Engineer: The target is dihydrofolate reductase from Bacteroidia: MHISIIVVIDKKGGIGFSGDQLAYISGDLKRFKQLTTGHPIVMGRKTYESLPNGALPNRRNIVLTRNPQLTCNGCEMARTIEDVLDKCRKEQELFVIGGGEVYDIFMPVATRIYFTHIHHKFDDVDTWFPEIKRDDWNSVMMEGPFTDPKTNLQFSYETVERK

The starting minibinder is: EETLQEVMEMLDVAADLFSIEKLLDFAPFAREVVEEAAGRAPREEREAAYRQAEDIIERVRRRGDTSRRARRVIEILEEIAEILLSARGRQ

Predicted starting complex, target first:
Amino acid sequence: MHISIIVVIDKKGGIGFSGDQLAYISGDLKRFKQLTTGHPIVMGRKTYESLPNGALPNRRNIVLTRNPQLTCNGCEMARTIEDVLDKCRKEQELFVIGGGEVYDIFMPVATRIYFTHIHHKFDDVDTWFPEIKRDDWNSVMMEGPFTDPKTNLQFSYETVERK
Amino acid sequence: EETLQEVMEMLDVAADLFSIEKLLDFAPFAREVVEEAAGRAPREEREAAYRQAEDIIERVRRRGDTSRRARRVIEILEEIAEILLSARGRQ
Repeated sequence: MHISIIVVIDKKGGIGFSGDQLAYISGDLKRFKQLTTGHPIVMGRKTYESLPNGALPNRRNIVLTRNPQLTCNGCEMARTIEDVLDKCRKEQELFVIGGGEVYDIFMPVATRIYFTHIHHKFDDVDTWFPEIKRDDWNSVMMEGPFTDPKTNLQFSYETVERK
Repeated sequence: EETLQEVMEMLDVAADLFSIEKLLDFAPFAREVVEEAAGRAPREEREAAYRQAEDIIERVRRRGDTSRRARRVIEILEEIAEILLSARGRQ
């Protein structure tokens, strides 16, 4: 099974500010759907709560939280990374969609990272993607650069796989 | 250059992921692209886009947000649907 992180980052590894992504790349929306549809996704409580209609359709939704009282319609609840992995033992690929704490929890076991690299350094950042040792990862796909028509931000997609 | 199909797919995903604030920011861009692309698109693509627009509107309404900003998002989405419907009526 692949354990795949999917993340949008800036030039310095920033992923968020004040509980929000640094930017939304229009083309990345389509890519996110194409990659994750038909696969389980795992997220933290705050990420789940940010979804305006709750659980995303056509995907098995798993919310990782230590809160025993939390319930989610259309989701599976997991309290530990072991619970998540056990729930997914027969799956081909599990997508880790955030937030920052969940990225930290899954980084040691992640086998693949799907990056969206924004070619910009945002001034306001309070959440960072975990540092990775690039010598431990192979870059297996690179696409871009592209320009987002709404924001005019340049970006690229990169897929890395653990050696 | 975005096609009608591309912008409608982006809007569809945004309906699942974006807050009302982000939709209010994105929807006018989507309308602009639809205005430019609808007349060039094949009839079948315009009809599929219209059905997709109706589904998106229903998903946004289902959130139950009655704020002025939510109403404005729905108005813009309804304008998109009307553009697609009007292009469908031209022969």

Analyst: All structures and binding outcomes here are computed predictions rather than measurements.

Engineer: Binder L17, in helix 1, rests against target F32 and L56. True or false: the L17->F variant is predicted to outperform the starting design, our first template.

Analyst: False, it is predicted to underperform. No reliable bound arrangement emerges, so there are no new contacts to inspect. The rigid ring may fit poorly where leucine sits.

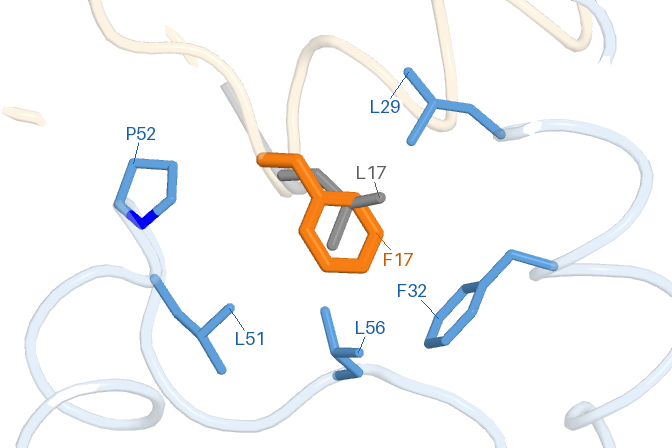
Binder L17->F, with the old side chain gray, the new one orange, and target L29, F32, L51, P52 and L56 blue. In every panel, a dashed line is a polar contact in that particular model; the text follows the consensus of the predictions, so the two can differ.

Engineer: Binder D16, also in helix 1, touches target L56 and P57. Rate D16->N: helps, hurts, or neutral?

Analyst: It hurts predicted binding, and the binder's placement becomes uncertain. Asparagine has nearly the same shape, which suggests that the charge matters in this template.

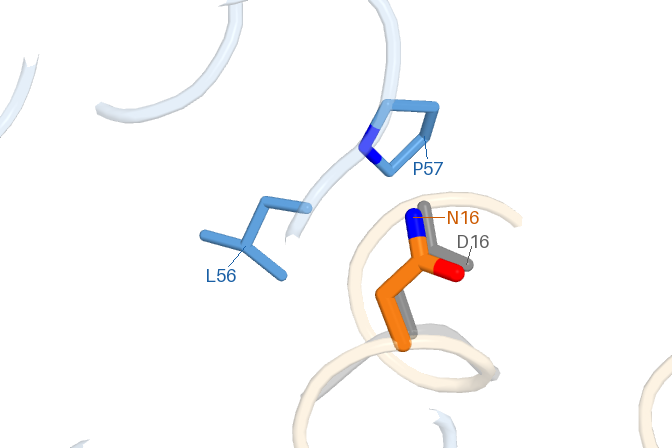
Binder D16->N beside target L56 and P57.

Engineer: In helix 2, binder K22 forms a salt bridge with target D20, and both hydrogen-bonds to and lies against target Y24. Does K22->A leave affinity intact?

Analyst: No, predicted affinity drops, with no dependable model of the complex. Alanine has neither lysine's reach nor its charge, so it probably gives up these interactions together.

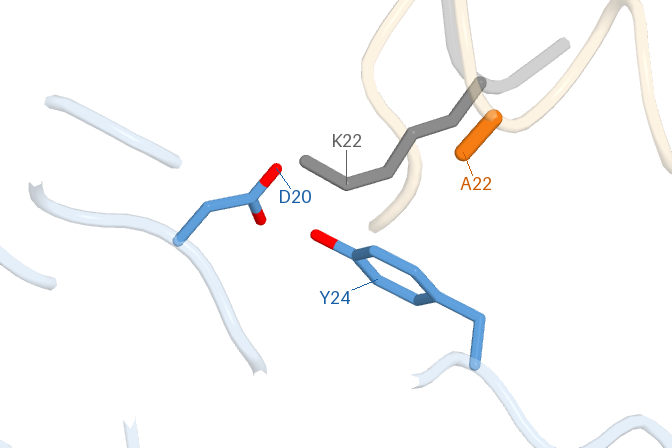
Binder K22->A beside target D20 and Y24.

Engineer: Binder E9, in helix 1, touches target K30 and K33 and makes a salt bridge with the latter. True or false: E9->Q would outperform the template.

Analyst: False, it is expected to bind less well. The docking is unresolved, but a neutral amide would plausibly suit two positive lysines less than an acid does.

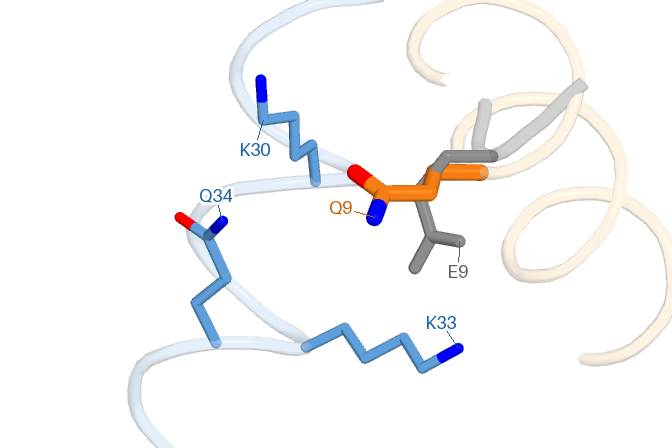
Binder E9->Q near target K30, K33 and Q34.

Engineer: Back to binder D16, against target L56 and P57. Does D16->L help, hurt, or make no difference?

Analyst: It hurts in the prediction, which finds no convincing placement. Leucine might seem a natural partner for those nonpolar residues, but the position appears to prefer a small polar group.

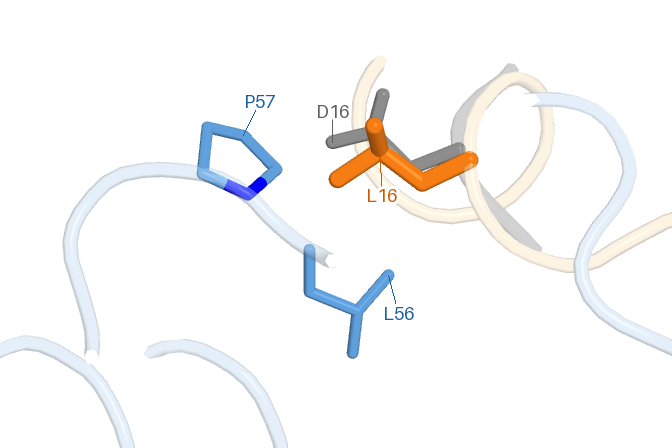
Binder D16->L beside target L56 and P57.

Engineer: Binder F18, in the loop after helix 1, contacts target Y24 and L29. Does F18->M leave affinity intact?

Analyst: No, predicted affinity actually increases, and this variant becomes the template. M18 keeps both partners. Elsewhere, binder F26 meets target L29 and binder R59 gains a backbone hydrogen bond with target N53, while binder K22 loses its salt bridge to target D20. Flexible methionine may let the surrounding interface settle more comfortably.

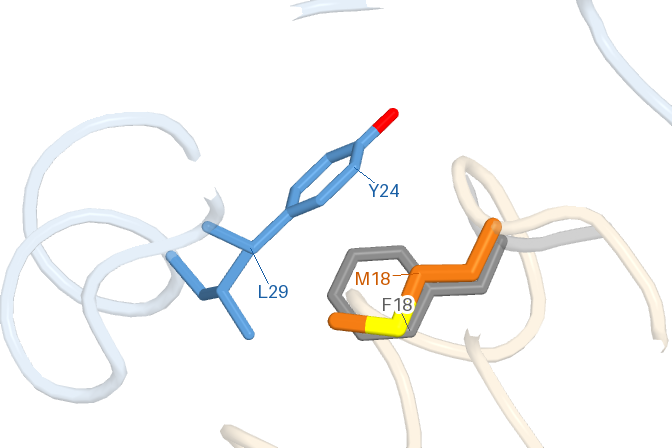
Binder F18->M beside target Y24 and L29.

Engineer: In this template, binder E9 lies against target K33 and pairs with its charge. True or false: E9->D would bind the target better.

Analyst: True, by a large predicted margin, so D9 is carried forward. It keeps both interactions with K33. Binder E2 gains a salt bridge to target K30, and binder M10 and L17 reach target L29 and Y24, respectively. Binder M18 loses its packing against L29, as does binder K22 against Y24. The shorter acid may seat the helix better while preserving the charge pair.

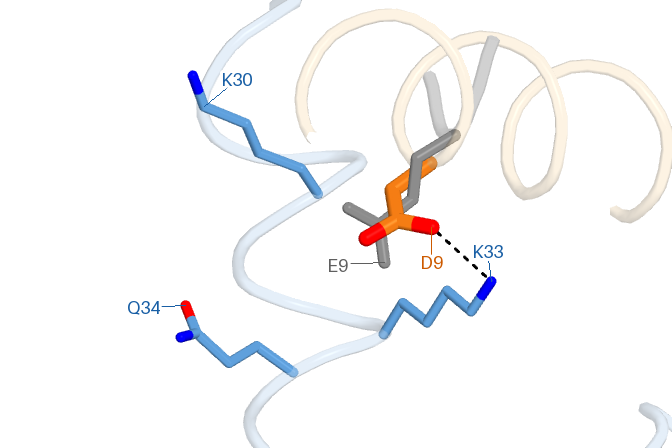
Binder E9->D near target K30, K33 and Q34.

Engineer: Binder M10, in helix 1, sits against target S26 and L29. Rate M10->E: helps, hurts, or neutral?

Analyst: It hurts predicted binding badly. E10 still touches both and adds target K30, but the salt bridge from binder E2 to K30 disappears. Placing a charge against leucine is probably costly, and the new acid may also compete for the lysine.

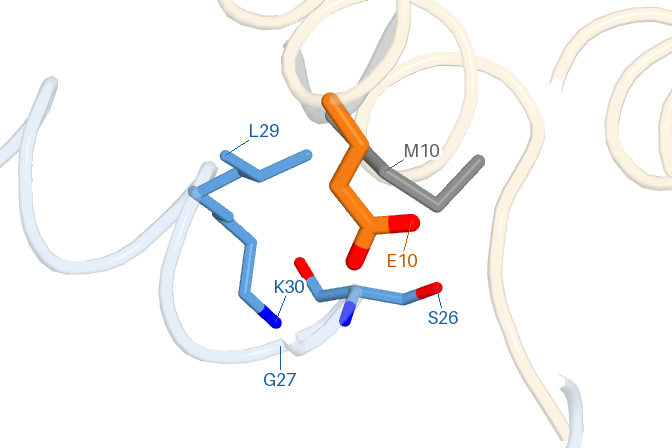
Binder M10->E among target S26, G27, L29 and K30.

Engineer: With methionine again on target S26 and L29, does binder M10->F leave affinity intact?

Analyst: No, computed affinity falls sharply, and no trustworthy complex emerges. Being nonpolar is apparently not enough here; the site may need methionine's slender, flexible shape.

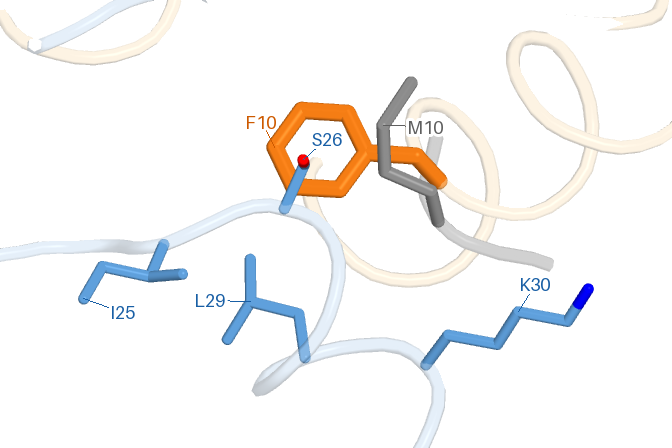
Binder M10->F among target I25, S26, L29 and K30.

Engineer: Binder D16 now has a salt bridge to target R59, besides touching target L56 and P57. True or false: D16->N would outperform this template.

Analyst: False, the two are predicted to roughly tie, so D16 stays. N16 keeps the packing and loses the salt bridge, which seems dispensable here. The same replacement hurts the starting design; perhaps the improved interface can better absorb it.

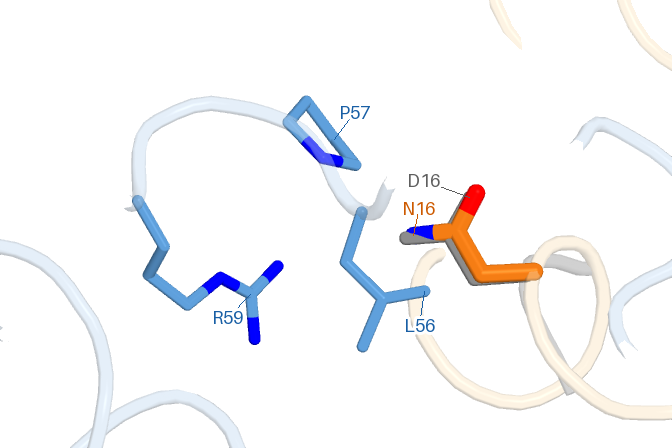
Binder D16->N beside target L56, P57 and R59.

Engineer: Take the same binder aspartate, contacting target L56, P57 and R59. Is D16->Y helpful, harmful, or neutral?

Analyst: Very harmful to predicted binding. Y16 touches L56 and P57 without the salt bridge, and binder K22 regains its packing against target Y24. Asparagine loses that bridge harmlessly in this template, so bulk is the likelier problem, though the contacts don't establish it.

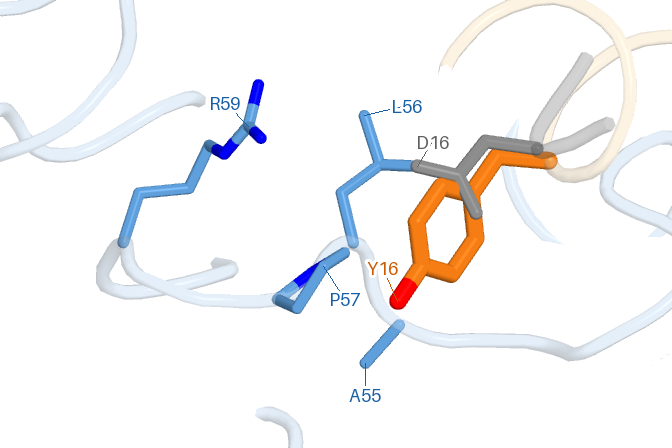
Binder D16->Y beside target A55, L56, P57 and R59.

Engineer: Binder F26, in helix 2, leans on target L29. Does F26->Y leave affinity intact?

Analyst: Yes, modelled affinity is about the same, and the template keeps F26. Tyrosine leaves L29, hydrogen-bonds to target S26 and touches target K150, while binder M10 also loses L29. The gains and losses plausibly cancel.

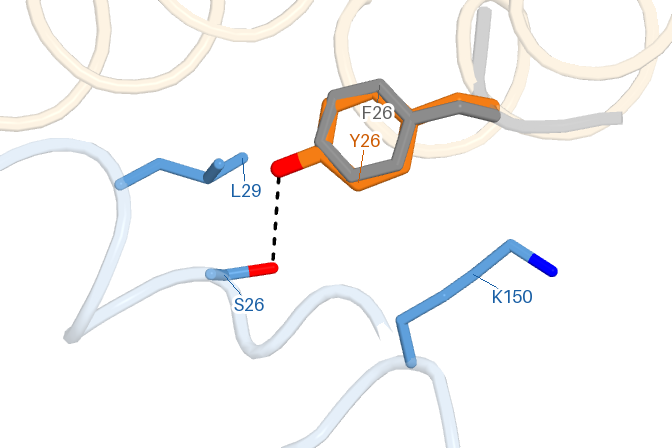
Binder F26->Y near target S26, L29 and K150.

Engineer: Binder E6, in helix 1, forms a salt bridge with target K30. True or false: the E6->W variant would beat the template.

Analyst: False, it is predicted to do far worse, with no well-defined binding position. Tryptophan removes the charge and adds a large ring, and either could be responsible.

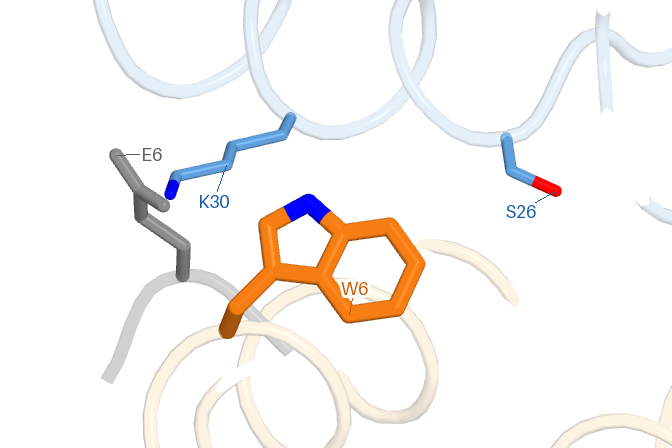
Binder E6->W near target S26 and K30.

Engineer: Binder V13, in helix 1, nestles against target L29 and K33. Rate V13->T: helps, hurts, or neutral?

Analyst: It helps predicted binding, and T13 joins the template. Threonine keeps the L29 contact and hydrogen-bonds to that residue's backbone, while binder D12 takes over the packing against K33. The backbone hydrogen bond with target N53 passes from binder R59 to binder A15. The likely advantage is a hydroxyl that finds a partner without adding bulk.

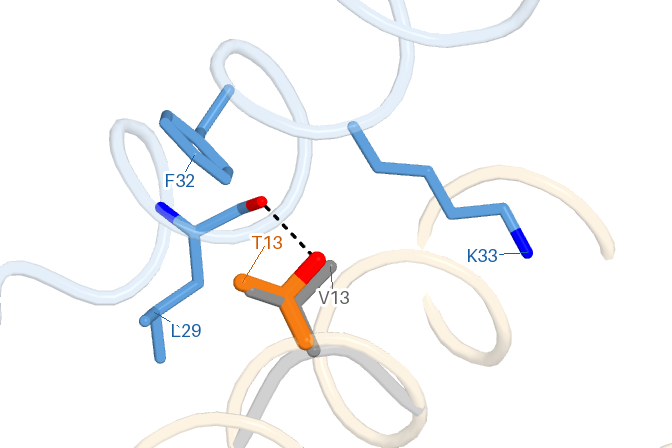
Binder V13->T beside target L29, F32 and K33.

Engineer: Binder M10 still touches target S26 and L29. With T13 nearby, does M10->E leave affinity intact?

Analyst: No, predicted affinity again drops steeply. E10 contacts target S26 and K30 but loses L29, and the backbone bond with target N53 returns from binder A15 to binder R59. Binder E2 once more loses its bridge to K30, consistent with an acid here disturbing the neighboring charge pairs.

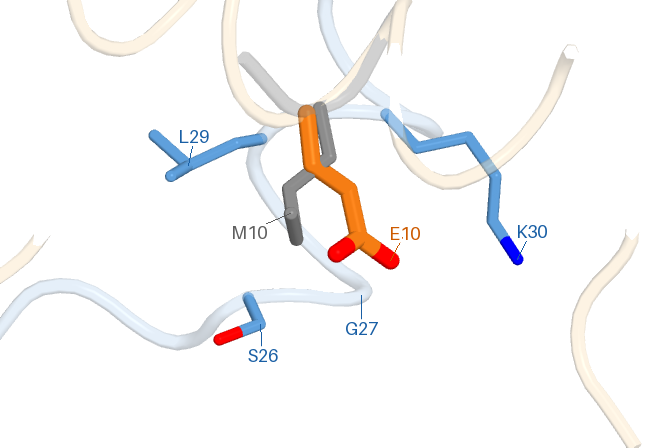
Binder M10->E near target S26, G27, L29 and K30.

Engineer: Binder D9 now touches target K30 and K33, with a salt bridge to K33. True or false: D9->Q would outperform the template.

Analyst: False, it is expected to underperform. Q9 stays against K33 and hydrogen-bonds to target Q34, but loses the salt bridge and the K30 contact. Glutamine trails both acids at this position, suggesting that charge is worth more than the new hydrogen bond.

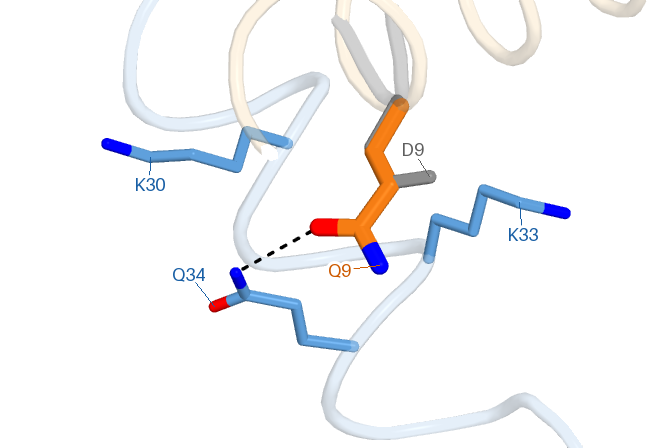
Binder D9->Q near target K30, K33 and Q34.

Engineer: Which design is best overall?

Analyst: The one carrying F18->M, E9->D and V13->T, which ranks far above the start and has a confidently predicted interface: EETLQEVMDMLDTAADLMSIEKLLDFAPFAREVVEEAAGRAPREEREAAYRQAEDIIERVRRRGDTSRRARRVIEILEEIAEILLSARGRQ

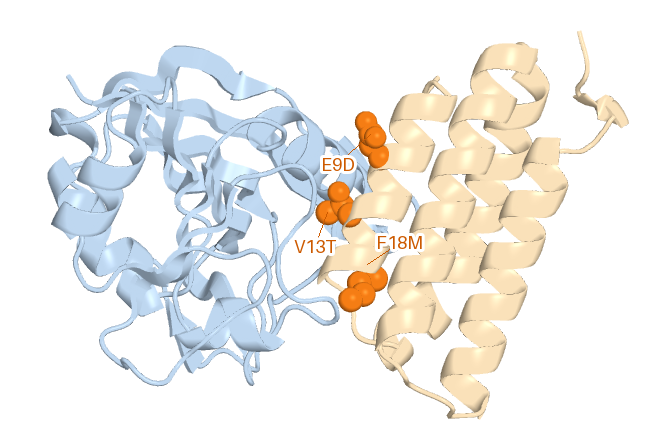
The final complex, with the target pale blue, the binder pale orange, and the replaced side chains D9, T13 and M18 as orange spheres.

Engineer: What does this target want from a binder?

Analyst: The predictions favor acids facing the target's helical lysines: binder E2 and E6 for K30, and binder D9 and D12 for K33. Length matters too, with aspartate well ahead of glutamate at position 9. Against target L29, they favor methionine at binder position 10 and a small, hydrogen-bonding threonine at 13. Against target Y24, they favor binder L17, M18 and the long, positive K22, which also pairs with target D20.

Beside target L56 and P57, binder position 16 does best small and polar, with aspartate the safest choice. Position 26 accepts phenylalanine or tyrosine. Binder D25 and F29 meet target K150, and binder R63 meets target P52 and N53, though no variant tests them.

The predictions argue against aromatic rings at binder positions 6, 10, 16 and 17, glutamate at 10, glutamine at 9, and trimming K22 to alanine. They favor modest changes that preserve a residue's main interaction while adjusting its length, flexibility or hydrogen bonding.